A tryptophan on a loop just past a helix was the landmark of this site, on an HMA domain-containing protein from an unclassified Bacillus. The binder was a 124-residue nanobody, numbered sequentially rather than by an antibody scheme. All structures and binding outcomes here were computer predictions, not measurements.

Target: MKGREDVEQWKMIVSGLDSQESGEKILQALESVWGINKAEIDIKHREASFSYDSRMASRQDFEQAILDLGYEIESNDQQ

Starting nanobody: QVQLQESGGGLVQAGESLRLSCAASGGDLGDYLFGWFRQAPGKEREFVASIRVAYNTTYAMDFVKGRFTISRDNSKNTLYLQMNSLKPEDTAVYYCAARELELGTRDPPIKPYWGQGTQVTVSS

Predicted structure:
Amino acid sequence: MKGREDVEQWKMIVSGLDSQESGEKILQALESVWGINKAEIDIKHREASFSYDSRMASRQDFEQAILDLGYEIESNDQQ
Amino acid sequence: QVQLQESGGGLVQAGESLRLSCAASGGDLGDYLFGWFRQAPGKEREFVASIRVAYNTTYAMDFVKGRFTISRDNSKNTLYLQMNSLKPEDTAVYYCAARELELGTRDPPIKPYWGQGTQVTVSS
Repeated sequence: MKGREDVEQWKMIVSGLDSQESGEKILQALESVWGINKAEIDIKHREASFSYDSRMASRQDFEQAILDLGYEIESNDQQ
Repeated sequence: QVQLQESGGGLVQAGESLRLSCAASGGDLGDYLFGWFRQAPGKEREFVASIRVAYNTTYAMDFVKGRFTISRDNSKNTLYLQMNSLKPEDTAVYYCAARELELGTRDPPIKPYWGQGTQVTVSS
């Protein structure tokens, strides 16, 4: 299925994403950014992934939301 | 469907504070992502701050961090933007907005609801 051209997807490896508690905090921060569509957390692989409306937000907005919590981003992969 | 009404704008001097209010009706605040936006004369509307009410989680742009705080009052179904240390460049019409999160791929996506705006003017 072809998605809309305005919807971007991204994922990142987050230092400190190692528990249900840290996963919930990161998920909630991603969901607070205006352009968010969907976010998912994979604690086993320390991955945070999300889709968003690029007309409403940039990838950097989501990265900053995670950094504002005090976590570090180790790796950014396109999906 | 949610309806939004802003209030609290006005004319203030640089360095002063204002608190904007956004009264929401027609929905459960917990179902929505809320935001404050502003539009200065001759500029595009820009995002200021947002709150995910269900989690009480906020995000704000760097140009307002430390000066503006978004919050809510559960008992009044009302959102706030506390604006401190105001500068002339903060002069703008301020809008409250609400949207649902997309739960999957939708075409077209659900569009945000917008308030009518409240004018903030900061004189030097």

At the start, that tryptophan, target Trp34, lay among the binder's Leu33 (CDR1), Phe37 and Phe47 (framework), and Ala97, Arg99 and Pro112 (CDR3). CDR2 covered the target helix around Ser32, while framework Lys65 formed a salt bridge with target Asp68. Each round made substitutions in the working design, the best nanobody so far.

Round 1 tried Gly35→Ala + Tyr59→Glu. Gly35 in CDR1 grazed target Trp34, while Tyr59 in CDR2 lay against target Val33, Asp61, Gln64 and Ala65 and hydrogen-bonded to Asp61. The predicted association was weaker than in the working design. The pose shifted, and although Ala35 met the tryptophan, Glu59 kept only target Asp61. Exchanging a broad ring for a like charge beside that aspartate probably hurt.

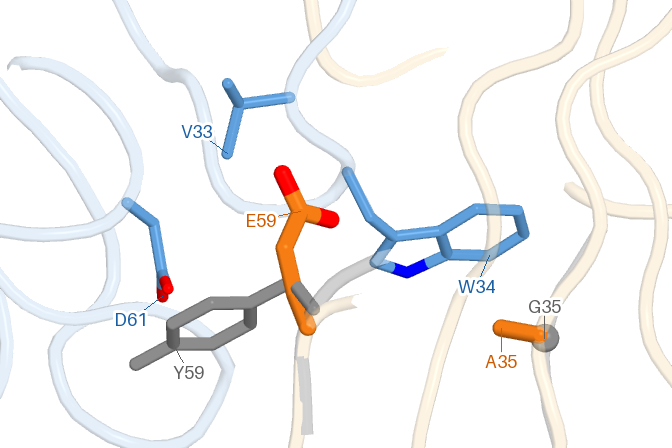
Gly35→Ala + Tyr59→Glu by target Val33, Trp34 and Asp61, with old side chains gray, new ones orange and target residues blue. Throughout, dashed lines are the polar contacts of just the one model drawn; the discussion ignores those that don't recur across predictions.

Round 2 made Leu33→Ile + Gly35→Asn in CDR1, where the leucine rested on target Ser32 and Trp34 and the glycine skimmed Trp34. Predicted binding was severely impaired, and no reliable pose emerged. Branching near the backbone at 33 or added bulk at 35 may have crowded the tryptophan.

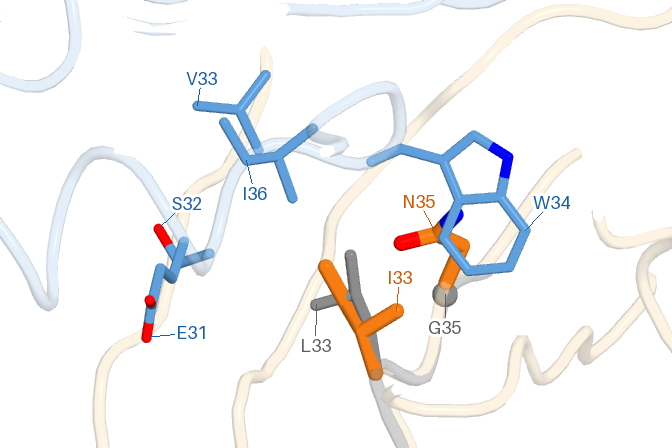
Leu33→Ile + Gly35→Asn, overlaid on the earlier pose by target Ser32 and Trp34.

Round 3 tested Ser50→Asp + Tyr59→Val in CDR2. Ser50 hydrogen-bonded to the backbone of target Ser32, and Tyr59 spanned target Val33 and the Asp61 helix. The variant was dropped, with far worse modelled binding and no trustworthy placement. Aspartate cannot normally donate a hydrogen bond and valine lacks tyrosine's reach, so either could have been responsible.

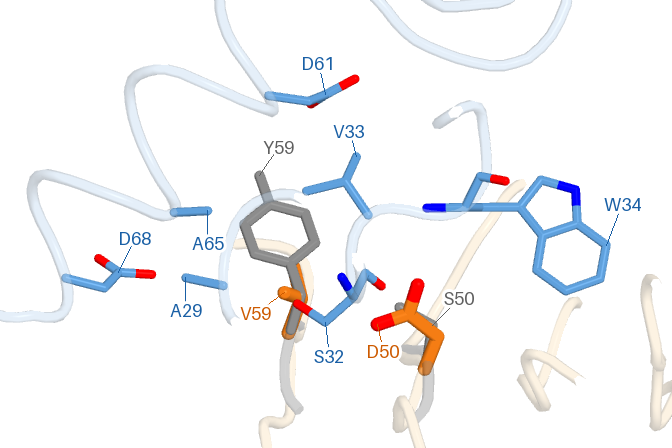
Ser50→Asp + Tyr59→Val, overlaid on the earlier pose by target Ser32, Val33 and Asp61.

Round 4 introduced Phe34→Val + Asp107→Pro. The CDR1 phenylalanine only brushed target Trp34, and the CDR3 aspartate had no lasting contact. Against the working design, the variant was predicted to bind more strongly, and it took over. Neither position gained contacts, but binder Arg52 now met target Glu31 and binder Arg99 hydrogen-bonded to target Asn37. An indirect effect on loop shape was plausible.

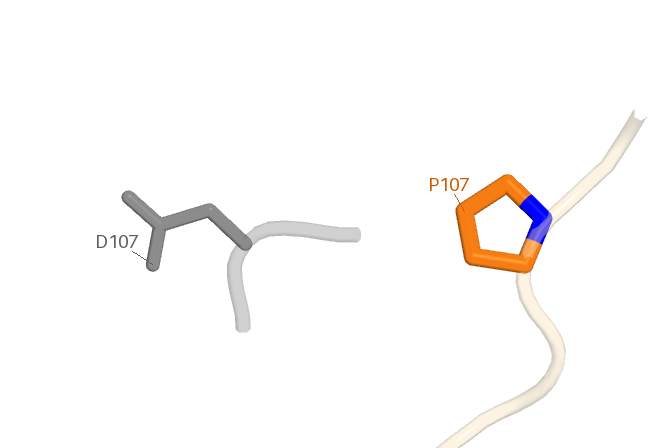
Asp107→Pro, with no target residue close enough to draw.

Round 5 brought Arg52→Thr + Arg99→Leu. Arg52 in CDR2 leaned on target Glu31 and Ser32; Arg99 touched target Trp34 and Met56 and hydrogen-bonded to Asn37 and the Ile36 backbone. The pair appeared to compromise predicted binding badly, leaving no dependable pose. Threonine's shorter reach or leucine's inability to make side-chain hydrogen bonds might explain it.

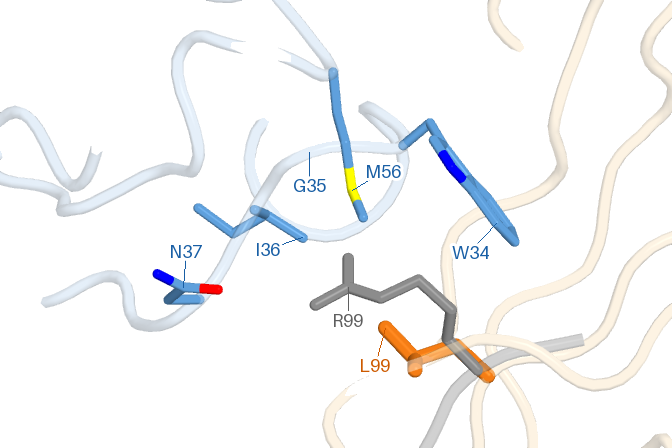
Arg99→Leu, overlaid on the earlier pose by target Trp34, Ile36, Asn37 and Met56.

Round 6 made Ala54→Lys + Thr57→Ala in CDR2. Ala54 had no persistent contact, and Thr57 touched target Gln28 and Ser32. The computed association was stronger, and this became the working design. Lys54 found no stable partner and Ala57 kept only target Gln28, so the contacts did not explain the gain.

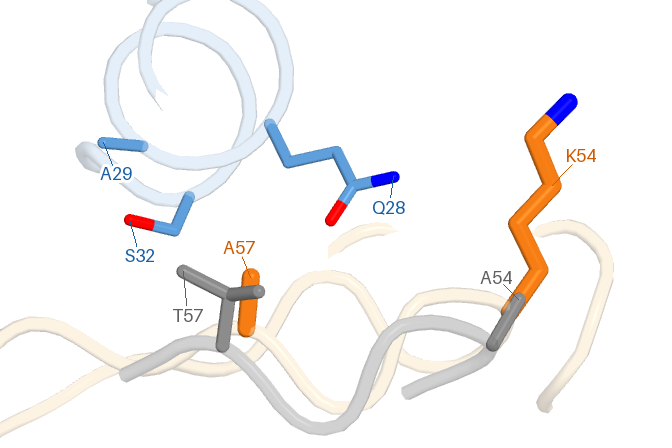
Ala54→Lys + Thr57→Ala near target Gln28 and Ser32.

Round 7 tried Leu33→Lys + Thr105→Ile. Leu33 sat against target Ser32 and Trp34, while Thr105 in CDR3 had no regular partner. In the prediction, binding was greatly impaired and the pose uncertain. A charge in the greasy surroundings of the tryptophan was the likelier cause.

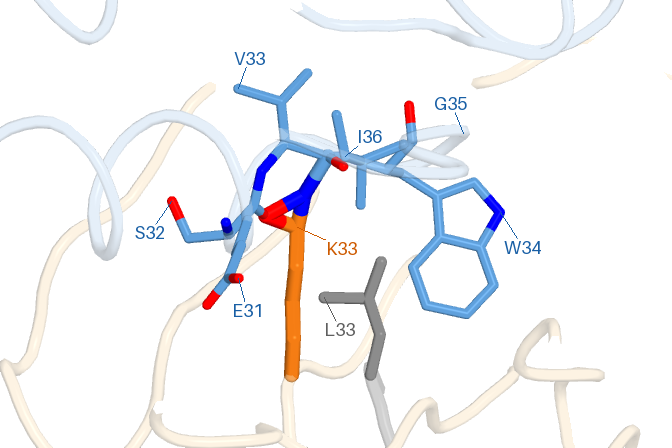
Leu33→Lys beside target Ser32 and Trp34.

Round 8 tested Glu102→Asp + Pro108→Asp in CDR3. Glu102 shared a backbone-to-backbone hydrogen bond with target Asn37, and Pro108 had no consistent contact. The variant was kept as the working design, being predicted to bind better. Asp102 formed a salt bridge with target Arg4, which Asp108 just reached. Negative charge near that arginine may have helped, though neither substitution was tested alone.

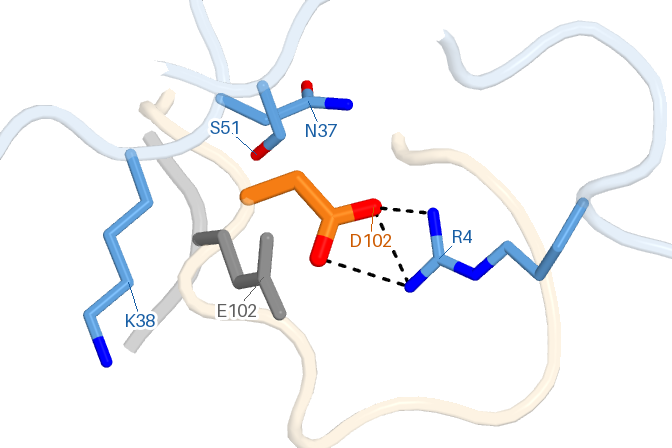
Glu102→Asp near target Arg4, Asn37 and Lys38.

Round 9 combined Asn56→Gly + Pro112→Val. Asn56 in CDR2 did not hold on to the target, whereas Pro112 lay against target Trp34 and Met56. Relative to the working design, modelled binding was weaker. Val112 kept only the tryptophan, binder Leu101 left target Glu31 and Ile36, and the Asp102 salt bridge disappeared. The proline's rigid ring may have been holding CDR3 in place.

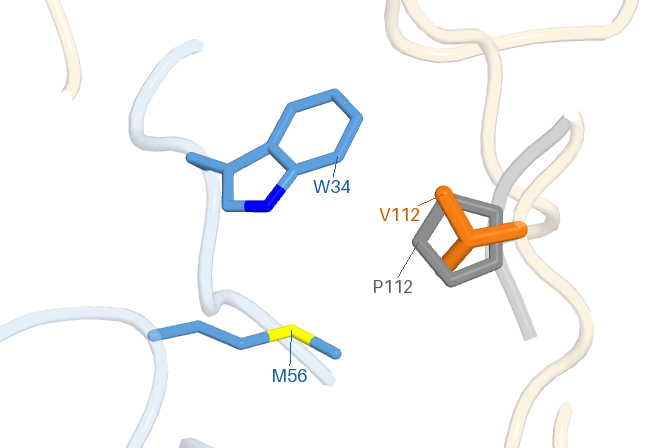
Pro112→Val beside target Trp34 and Met56.

Round 10 made Gly30→Ser + Leu101→Val. Gly30 in CDR1 had no stable contact, and Leu101 in CDR3 touched target Glu31 and Ile36. The pair appeared neutral for predicted binding and was not adopted. Ser30 stayed unengaged and Val101 kept target Ile36. Binder Arg99 lost its bond to target Asn37 and Asp102 its salt bridge, suggesting that neither link was essential.

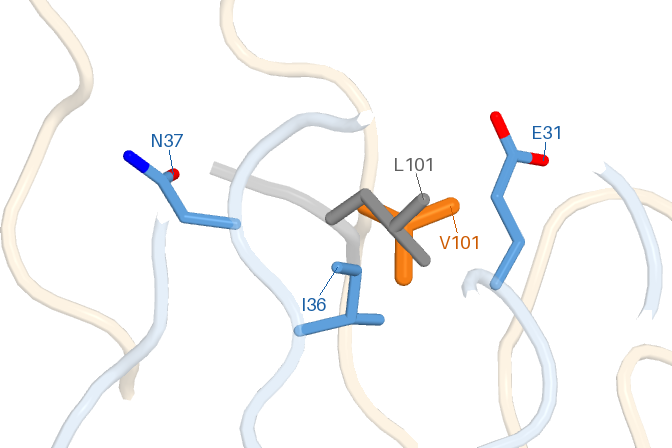
Leu101→Val near target Glu31 and Ile36.

Round 11 tried Ser50→Arg + Arg52→Ser. Ser50 bonded to the target Ser32 backbone, and Arg52 touched that serine and by now formed a salt bridge with target Glu31. The predicted association was much weaker, with no credible pose. The swap preserved net charge, but probably put bulk in a tight spot while taking the arginine away from its partner.

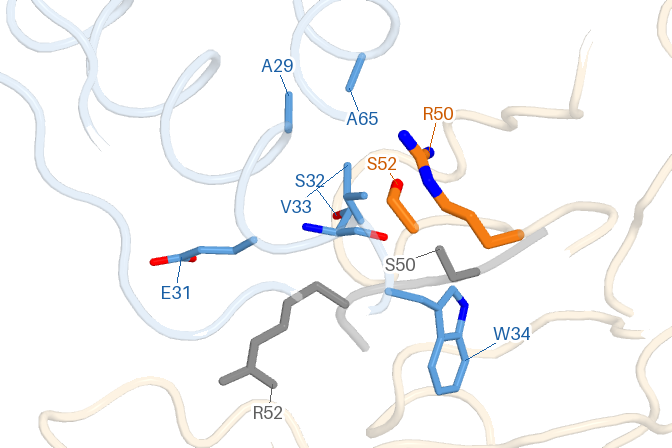
Ser50→Arg + Arg52→Ser by target Glu31, Ser32 and Trp34.

Round 12 tested Leu33→Val + Tyr59→Thr. Leu33 contacted target Ser32 and Trp34, and Tyr59 stretched from target Ser32 and Val33 to Asp61, Gln64 and Ala65. Computed binding was heavily impaired. Val33 of the binder retained only the tryptophan, and Thr59 only hydrogen-bonded to target Ser32. CDR3 traded some contacts for others, but both replacements seemed too short to fill the interface.

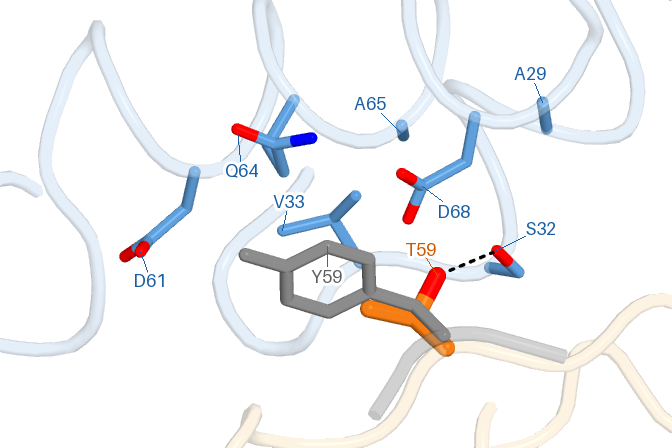
Tyr59→Thr among target Ser32, Val33, Asp61, Gln64 and Ala65.

Round 13 introduced Ser50→His + Leu101→Pro, replacing the hydrogen-bond partner of target Ser32 and the leucine on target Glu31 and Ile36. The variant was discarded, predicted to bind far worse and lacking a settled pose. Histidine was probably too large, though proline could also have distorted CDR3.

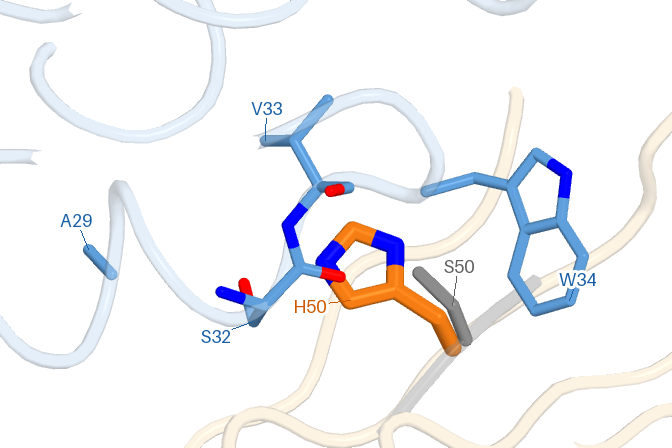
Ser50→His, overlaid on the earlier pose by target Ser32 and Trp34.

Round 14 made Leu103→Ile + Arg106→Gly in CDR3, where the old residues lightly touched target Asn37 and Arg4, respectively. Predicted binding was about equivalent, and the working design stayed. Ile103 gained packing and a backbone hydrogen bond with target Asn37, while Gly106 remained marginal. This may have offset the loss of the Asp102 salt bridge and of binder Arg99's contacts with target Asn37 and Met56.

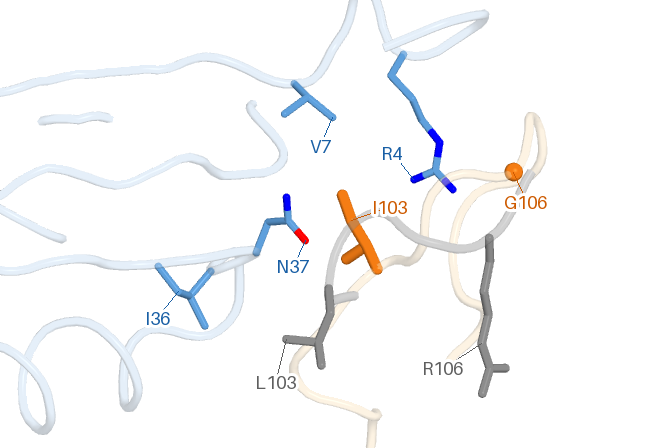
Leu103→Ile + Arg106→Gly near target Arg4 and Asn37.

Round 15 tried Arg99→Gln + Leu101→Val. Arg99 bonded to target Asn37 and the Trp34 and Ile36 backbone, and touched Trp34 and Met56; Leu101 met target Glu31 and Ile36. The pair appeared to leave predicted binding unchanged and was not kept. Gln99 still lay on the tryptophan and bonded to the backbone of target Gly35 and Ile36, while Val101 kept both partners. Other contacts shifted, and the Asp102 salt bridge went again. Donating hydrogen bonds seemed to matter more than charge at 99.

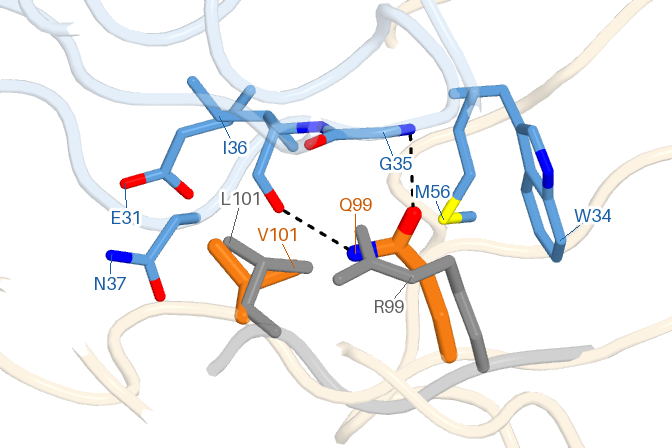
Arg99→Gln + Leu101→Val along target Glu31, Trp34, Gly35 and Ile36.

Round 16 tested Ser50→Leu + Arg106→Leu. The serine bonded to the target Ser32 backbone, and the arginine grazed target Arg4. The modelled association was far weaker, with no convincing pose. Since position 106 had tolerated glycine, suspicion fell on the bulky, nonpolar Leu50.

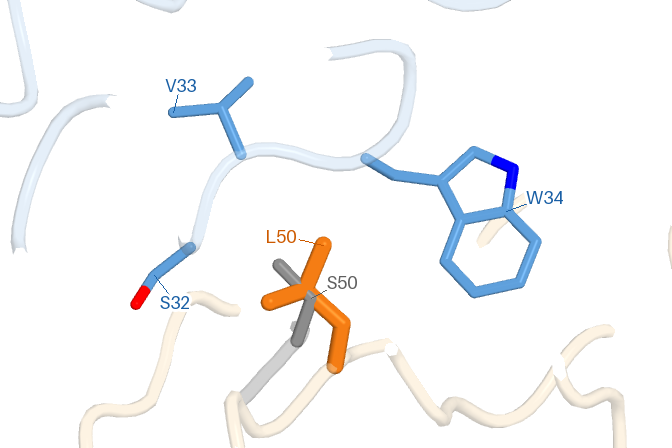
Ser50→Leu beside target Ser32, Val33 and Trp34.

Round 17 paired Ser50→Arg + Leu101→Glu, again changing the residues that met target Ser32 and target Glu31 and Ile36. Predicted binding was sharply impaired, and the pose was unresolved. Arginine probably did not fit, and Glu101 may have been repelled by target Glu31.

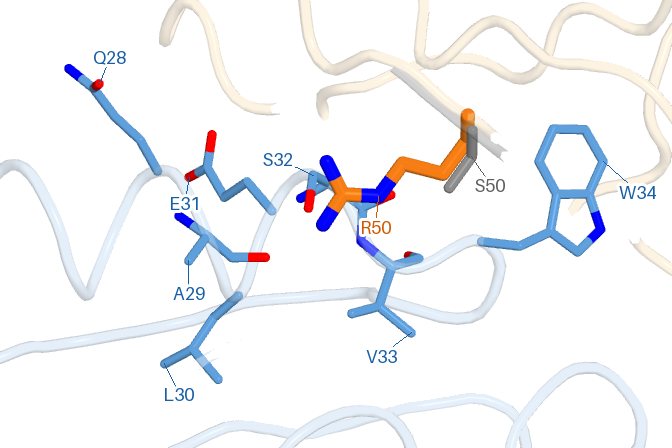
Ser50→Arg, overlaid on the earlier pose by target Glu31, Ser32 and Trp34.

Round 18 made Gly35→Tyr + Asp102→Gly. The binder's glycine skimmed target Trp34, and the aspartate paired with target Arg4. The variant was rejected, with much worse predicted binding and no reliable placement. That salt bridge had been lost harmlessly before, so crowding of the tryptophan was the likelier cause, though a looser CDR3 could have contributed.

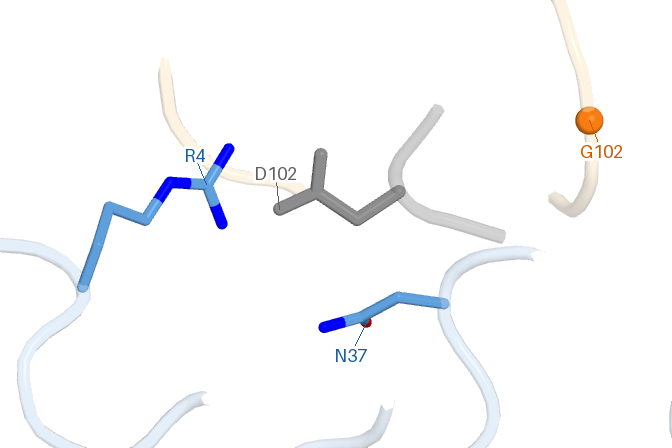
Asp102→Gly, overlaid on the earlier pose by target Arg4 and Asn37.

The best design came from round 8 and carried Phe34→Val + Ala54→Lys + Thr57→Ala + Glu102→Asp + Asp107→Pro + Pro108→Asp. It was predicted to bind far better than the start, with a confidently modelled interface.

Final nanobody: QVQLQESGGGLVQAGESLRLSCAASGGDLGDYLVGWFRQAPGKEREFVASIRVKYNATYAMDFVKGRFTISRDNSKNTLYLQMNSLKPEDTAVYYCAARELDLGTRPDPIKPYWGQGTQVTVSS

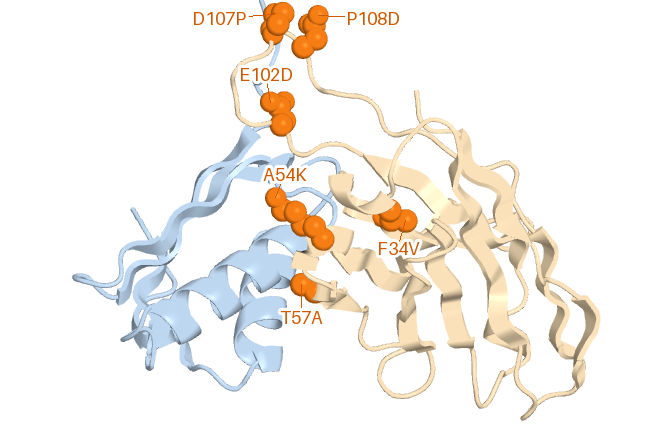
The final complex, with the target pale blue, the binder pale orange and the substituted side chains as orange spheres.

The predictions favored enclosing target Trp34 with the binder's nonpolar Leu33, Phe37, Phe47, Ala97 and Pro112, with glycine at 35 leaving room. Along the target's helices, they favored a small hydrogen-bond donor at binder position 50, arginine at 52 facing target Glu31, and tyrosine at 59 reaching target Asp61. In CDR3, they accepted arginine or glutamine at 99 and leucine or valine at 101. Gains came from peripheral positions, including acidic residues near target Arg4, although that salt bridge looked dispensable. Because substitutions came in pairs, individual effects remained inferences, but the predictions argued against enlarging binder positions 35 or 50, shortening 52 or 59, and replacing Leu33 or Pro112.